# A minibinder against a bacterial JAB domain-containing protein

The target is a bacterial JAB domain-containing protein: MAVKSVVLNRTLAQQFVNEVKAQYPKKAFGFFLSNERSGAPTEYIIMKEDQKDNMMDKFYDYGNYYLDHKDAGFLTSPEETVRVEKYIRNSHLHKVGVFHSHQRHPAILAKVDVDLHPSPEVWHLLISLRTVEYPQIRIFSVDSAKRVGEVDIQYTS

The starting minibinder: SISQRVVNKLKRQGKAAKNSEQAMAVRDELIRQLPNDPGPFTKEEYELLQSLLILVFILIFKDLASQ

Modelled complex:
């Protein structure tokens, strides 16, 4: 079965890109949401807190594996976790995609990004800020066996 | 706020979690039990959720290291 496309409203995409660019060089991560499961995204949430660096002392007990991969992943705060999850529930929205930014790498999922991908039911958007003035956006699928496919983006007005 | 009985159960389940999937299940249950408008956490609720978020993150990396 061929990998499906994602329909992405141009105004929404432009807002998203502008907001991610505006917080550069801060990395961005979060969710795309839709009124329908597997539907076109109608909004996005950029998570504002990443507590990973503030929690380094909590990770020392886990040795060299963490240190070797310390740049990978994001750890949001308890407050933001609950606020976002309850917003999604109360708004009757569905997570249809996750996203994160690459500051220095192309818009290609690294192996650790694939391994950290949360569910085959959502796609993964990468926005590369390697050329910050002209960000690259690509969308990928990651199945239950961690196989990666590229998803076409169908921009609409 | 959630009842002390539920908090104690989730703490025990979090301590017993051996992989990221089990830890995520405990985290998700805690989130489900919290009120829709969270308001201020109790100290115990905050600490439990924070510990589960950290545990999930760490166990994901441990799961990767074992592959």
């Amino acid at each position: 079965m061929a990998v499906k496309s994602v329909v992405l409203n141009r105004t929404l995409a432009q807002q998203f890109v502008n907001e991610v660019k505006a917080q550069y060089p801060k990395k961005a991560f979060g969710f795309f949401l839709s009124n329908e499961r597997s539907g076109a995204p109608t909004e996005y949430i950029i998570m504002k807190e990443d507590q990973k660096d503030n929690m380094m002392d909590k990770f020392y007990d886990y040795g060299n594996y963490y240190l070797d991969h310390k740049d990978a992943g994001f750890l949001t705060s308890p407050e933001e976790t609950v606020r976002v999850e309850k917003y999604i529930r109360n708004s009757h929205l569905h997570k249809v995609g996750v996203f994160h930014s690459h500051q220095r790498h192309p818009a290609i999922l690294a192996k650790v990004d694939v391994d950290l991908h949360p569910s085959p039911e959502v796609w993964h958007l990468l926005i590369s800020l390697r050329t910050v003035e002209y960000p690259q956006i690509r969308i990928f699928s990651v199945d239950s066996a961690k196989r990666v496919g590229e998803v076409d983006i169908q921009y609409t007005s | 706020s959630i009842s002390q009985r539920v908090v104690n159960k989730l703490k025990r389940q979090g301590k017993a979690a051996k992989n990221s999937e089990q830890a995520m299940a405990v985290r998700d249950e805690l989130i489900r039990q919290l009120p829709n408008d969270p308001g201020p956490f109790t100290k115990e609720e905050y600490e439990l959720l924070q510990s589960l978020l950290i545990l999930v993150f760490i166990l994901i990396f441990k799961d990767l290291a074992s592959q």

Every structure and every judgment of binding here comes from prediction, and none has been measured.

## Along the binder's third helix

The first mutant puts lysine in place of binder Leu64, which rests against target Tyr65, Val112 and Asp115. The predicted call is no difference, so the starting sequence remains the working design. Lysine leaves Tyr65 and Val112 but forms hydrogen bonds with target Lys146 and the backbone of His117. These, with added packing elsewhere along the helix, may offset the loss.

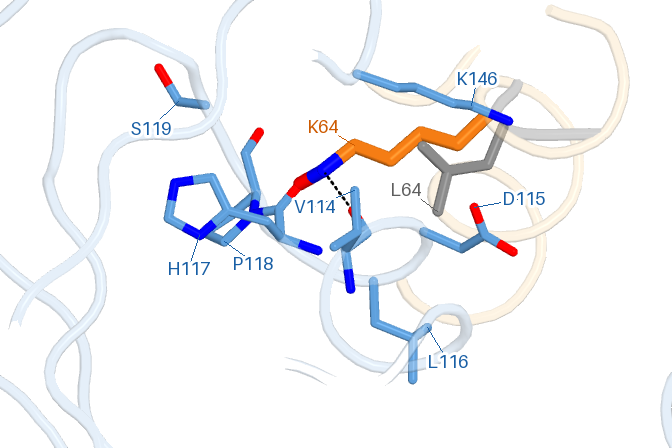
Lysine (orange) in place of Leu64 (gray), with target residues including Asp115, His117 and Lys146 in blue. The close-ups each come from a single predicted structure, whose polar contacts are dashed; a bond that most other predictions lack is treated as absent in the text.

Tryptophan in place of Tyr46 enlarges a ring that lies against target Pro78 and Glu79. The predicted advantage goes to the working design. The mutant cannot be placed reliably on the target; perhaps the larger ring does not fit.

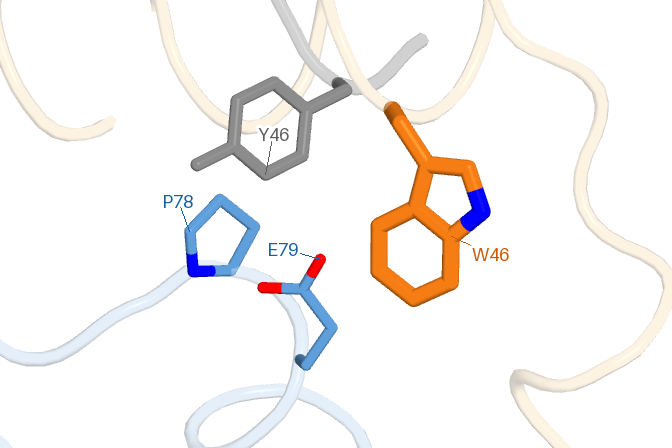
Tryptophan in place of Tyr46, with target Pro78 and Glu79.

Methionine in place of Ile54 alters a contact with target Lys58 and Phe59. The substitution seems not to matter for predicted binding and is set aside. Methionine reaches the same partners, suggesting that isoleucine's branched shape is dispensable.

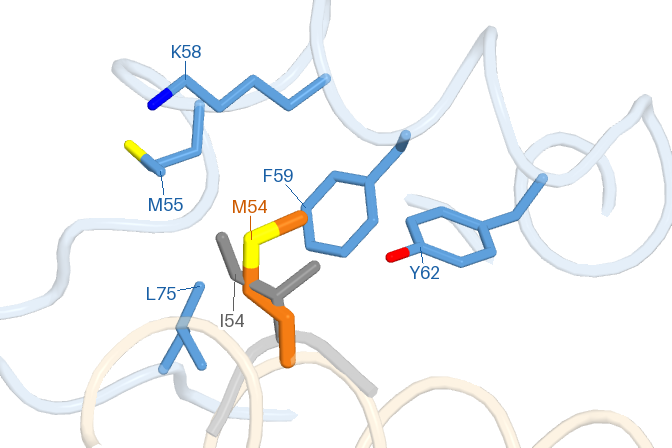
Methionine in place of Ile54, with target Met55, Lys58 and Phe59.

Leucine in place of Ile54 offers that same target pair another nonpolar shape. In the model this is a neutral change, and isoleucine stays. Leucine keeps both contacts and adds target Met55, so the site appears to accept several hydrophobic side chains of similar size.

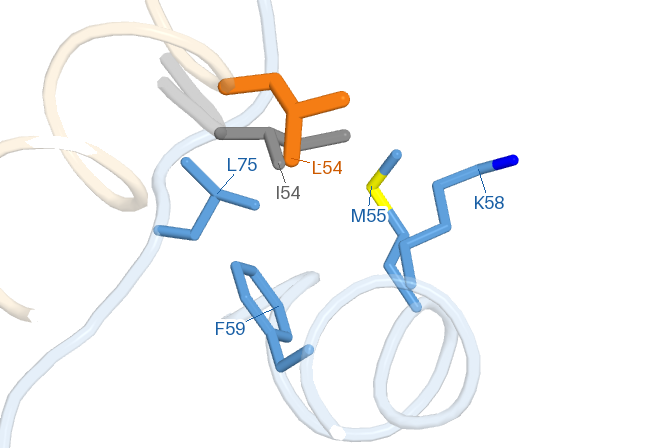
Leucine in place of Ile54, with target Met55, Lys58 and Phe59.

Arginine in place of Phe57 removes a ring nestled among target Lys52, Phe59, Tyr66 and Gly73. The computed call is no difference, and phenylalanine stays. Arginine touches target Phe59, Tyr66 and Leu116 and hydrogen-bonds to the backbone of Ala72. Its long stem and flat tip probably stand in for the ring.

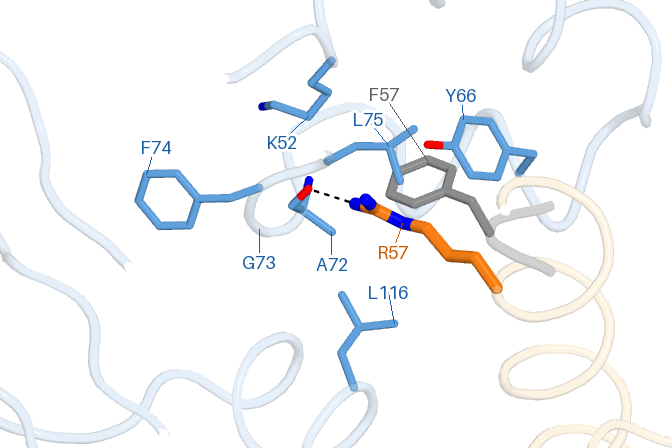
Arginine in place of Phe57, with target Tyr66, Ala72 and Leu116.

Methionine in place of Ile58 changes the side chain meeting target Phe59 and Tyr62. Against the working design, the prediction is a tie, and isoleucine is retained. Both contacts persist, as though either nonpolar chain covers these rings adequately.

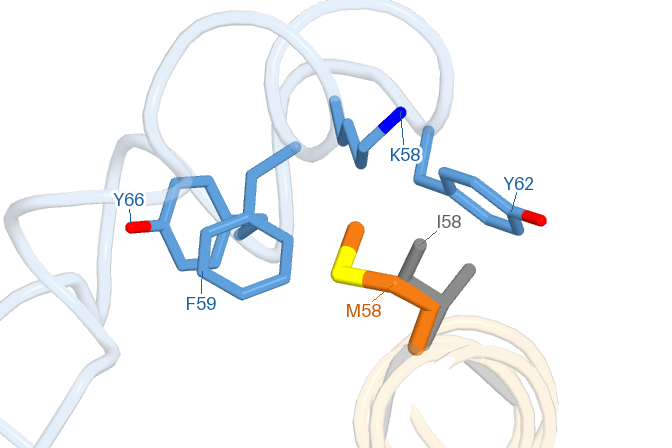
Methionine in place of Ile58, with target Phe59 and Tyr62.

## The binding faces of the second and third helices

In the binder's second helix, arginine in place of Ile31 brings a positive charge to a position touching target Glu85. The substitution seems to hurt predicted binding severely and is rejected. No dependable pose emerges. Although arginine could in principle pair with glutamate, a compact hydrophobic residue may be needed here for the interface or the binder's own fold.

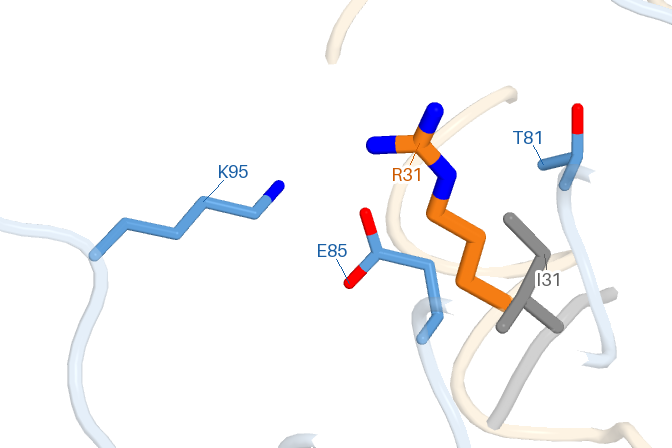
Arginine in place of Ile31, with target Thr81, Glu85 and Lys95.

Farther along that helix, phenylalanine goes in place of Pro35, which only grazes target Lys86. The modelled result is a setback, and the mutant is dropped. Its placement is uncertain, but a large ring may crowd the facing target helix.

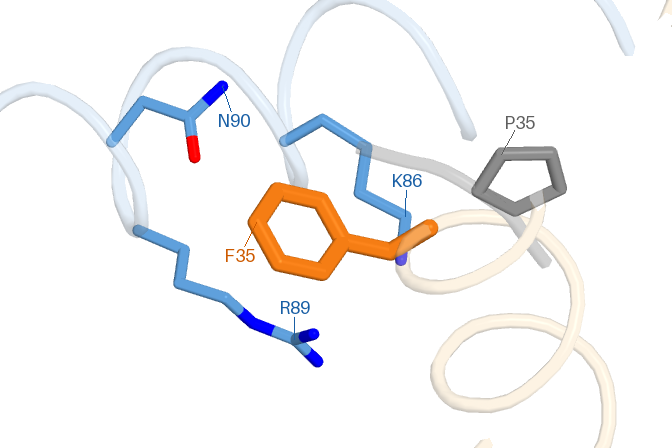
Phenylalanine in place of Pro35, with target Lys86, Arg89 and Asn90.

In the third helix, tryptophan in place of binder Lys62 replaces a flexible chain lying against target Tyr62. The predicted call is worse, so lysine stays. Without a trustworthy pose the cause is unclear, though a nearby tyrosine is apparently not enough to make tryptophan welcome.

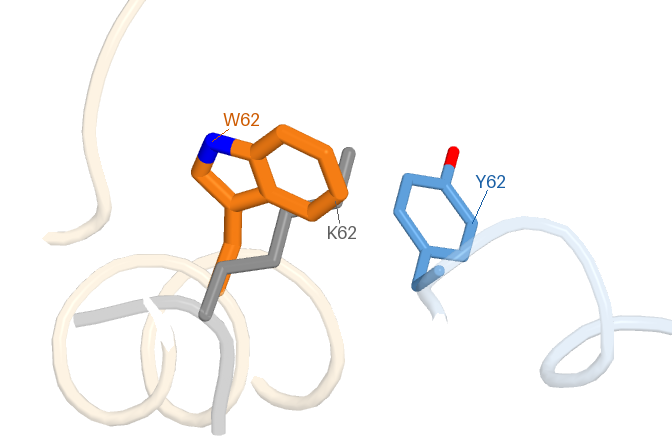
Tryptophan in place of Lys62, with target Tyr62.

Arginine in place of Leu53, also in the third helix, puts a charge where leucine meets target Pro78. The working design holds the predicted advantage. The mutant's contacts cannot be assigned with confidence; plausibly, burying a charge against the nonpolar proline ring is costly.

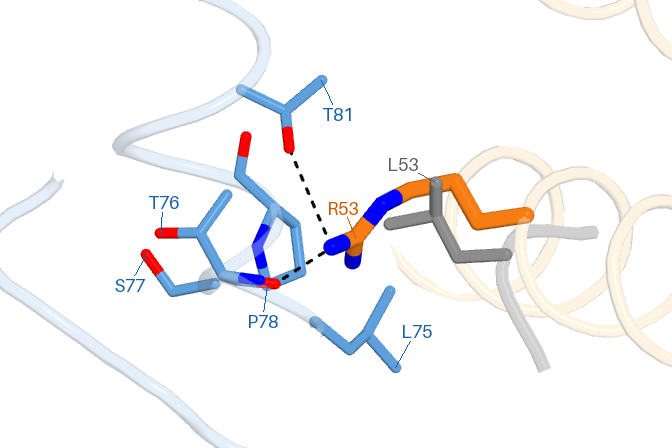
Arginine in place of Leu53, with target Thr76, Pro78 and Thr81.

Alanine in place of Pro35 revisits the second helix's glancing contact with target Lys86. The substitution seems to help predicted binding greatly and enters the working design. Alanine settles against target Glu85, binder Ile31 gains target Thr81, and binder Asp37 makes a backbone hydrogen bond with target Lys86. A small residue free of proline's backbone constraints may let the helix and following loop seat more closely.

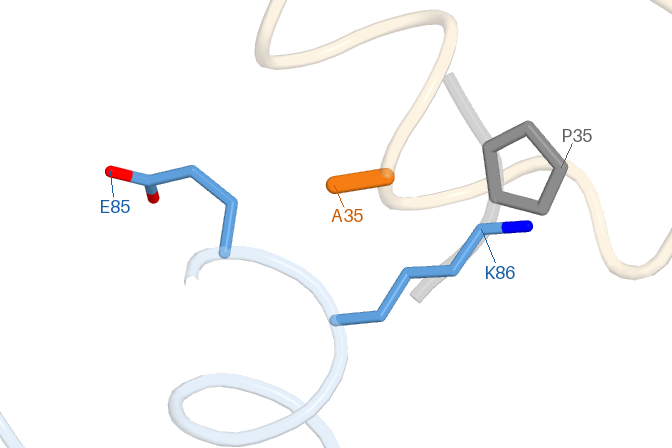
Alanine in place of Pro35, with target Glu85 and Lys86.

Lysine in place of Asp63 reverses a negative charge on the third helix, close to target Asp115. The computed result is an improvement, carried forward alongside Ala35. Lysine forms a salt bridge with Asp115, so the gain probably comes from turning repulsion into attraction.

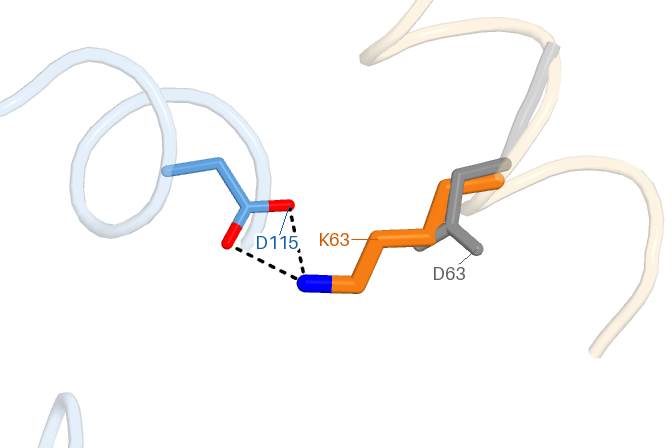
Lysine in place of Asp63, with target Asp115.

## The connecting loop and its flanking helices

Proline in place of Phe41 shrinks a loop residue that now touches target Pro78, Glu79 and Val82. The predicted call is better, and proline joins the working design. It retains only Val82, which binder Tyr46 now reaches too. Contacts alone hardly explain the gain; proline may stiffen the loop in a suitable shape.

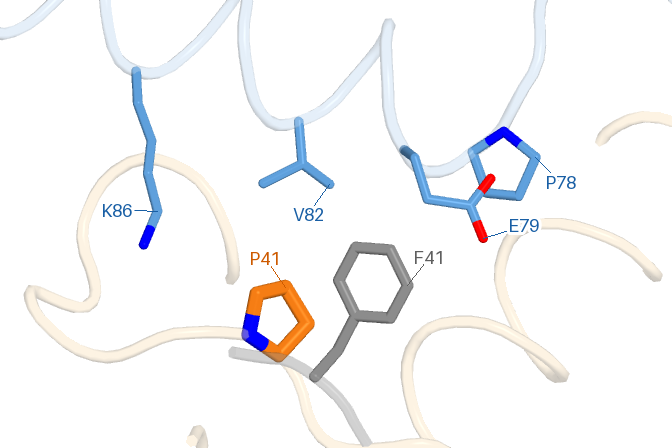
Proline in place of Phe41, with target Pro78, Glu79 and Val82.

Alanine in place of Phe61 strips a third-helix ring from its contacts with target Tyr65, Tyr66 and Val112. The mutant ties with the working design in predicted binding and is not adopted. Alanine keeps only Tyr66, which also gains a backbone hydrogen bond with binder Phe57. Either such adjustments compensate, or the ring contributes less than its contacts suggest.

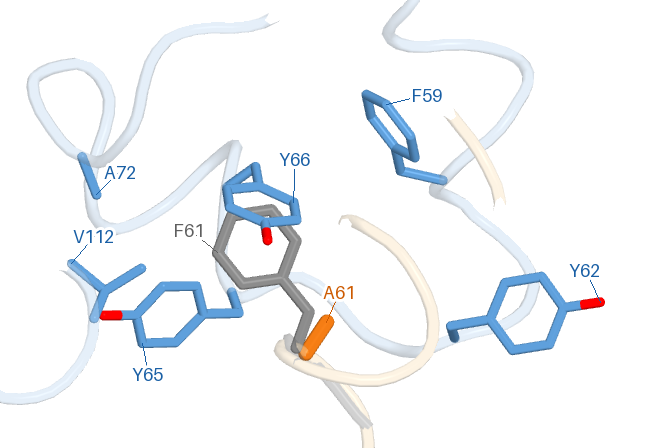
Alanine in place of Phe61, with target Tyr65, Tyr66 and Val112.

Asparagine in place of Gly39 adds a side chain where the loop makes a backbone hydrogen bond with target Lys86. This seems immaterial to modelled binding, and glycine stays. The bond survives, presumably because it needs no particular binder side chain.

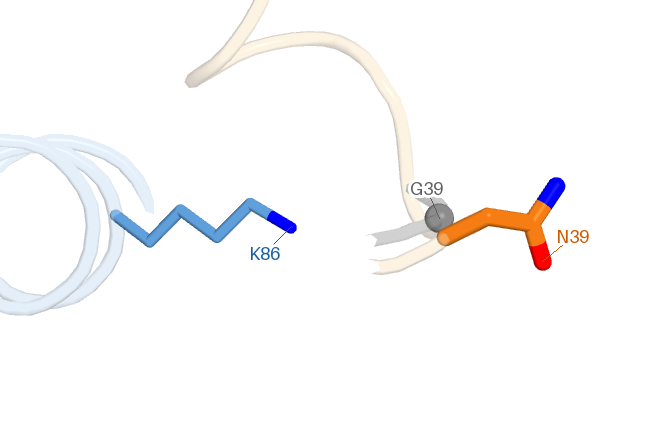
Asparagine in place of Gly39, with target Lys86.

Glycine in place of Ala35 trims the second-helix residue resting on target Glu85. The change is predicted to be neutral, and alanine is kept. Glycine scarcely reaches the target, but binder Leu34 and Asn36 gain backbone hydrogen bonds with target Lys86 and Arg89, respectively. Since glycine favors helices poorly yet matches alanine, small size may be what sets both apart from proline and phenylalanine.

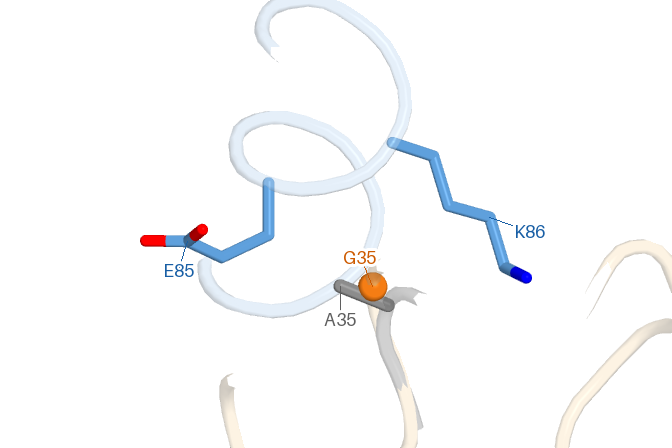
Glycine in place of Ala35, with target Glu85 and Lys86.

Leucine in place of Ile58 moves the branch point of a third-helix side chain touching target Phe59 and Tyr62. The computed call is no difference, leaving the working design unchanged. Like methionine, leucine keeps both partners, suggesting that exact shape matters little among these nonpolar residues.

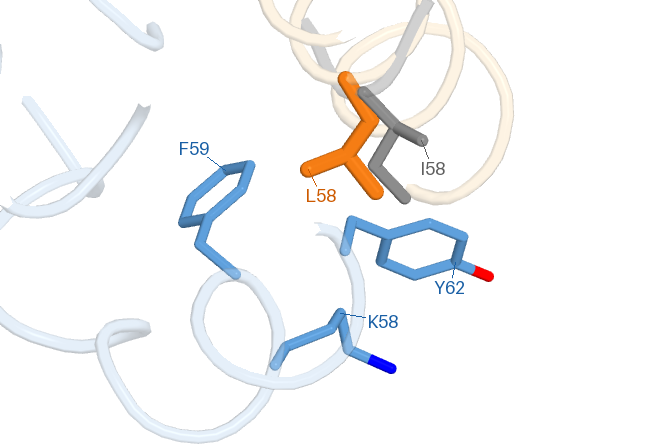
Leucine in place of Ile58, with target Lys58, Phe59 and Tyr62.

## The whole interface

The best design overall carries alanine in place of Pro35, proline in place of Phe41 and lysine in place of Asp63. It is predicted to bind far better than the start, with a confidently modelled interface.

Its sequence: SISQRVVNKLKRQGKAAKNSEQAMAVRDELIRQLANDPGPPTKEEYELLQSLLILVFILIFKKLASQ

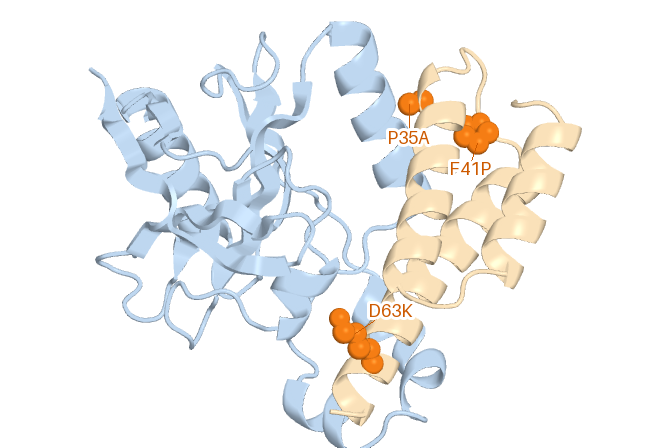
The final complex, with the target pale blue, the binder pale orange and side chains that differ from the start as orange spheres.

The predictions favor a largely hydrophobic binding face. Binder Ile31 and Leu34 meet the target helix bearing Thr81, Val82 and Glu85, while binder Tyr46, Leu49 and Leu53 gather around target Pro78. Binder Phe57, Ile58, Phe61 and Leu64 cover the target's aromatic patch of Phe59, Tyr62, Tyr65 and Tyr66. This stretch is forgiving: binder positions 54 and 58 accept isoleucine, leucine or methionine, and arginine at 57, alanine at 61 and lysine at 64 are each tolerated singly.

At the edges of that face, the predictions favor a small residue, alanine or glycine, at binder position 35, proline at 41, and a positive charge at 63 opposite target Asp115. They argue against proline or phenylalanine at binder position 35, a negative charge at 63, tryptophan at 46 or 62, and arginine in place of Leu53 or, above all, Ile31.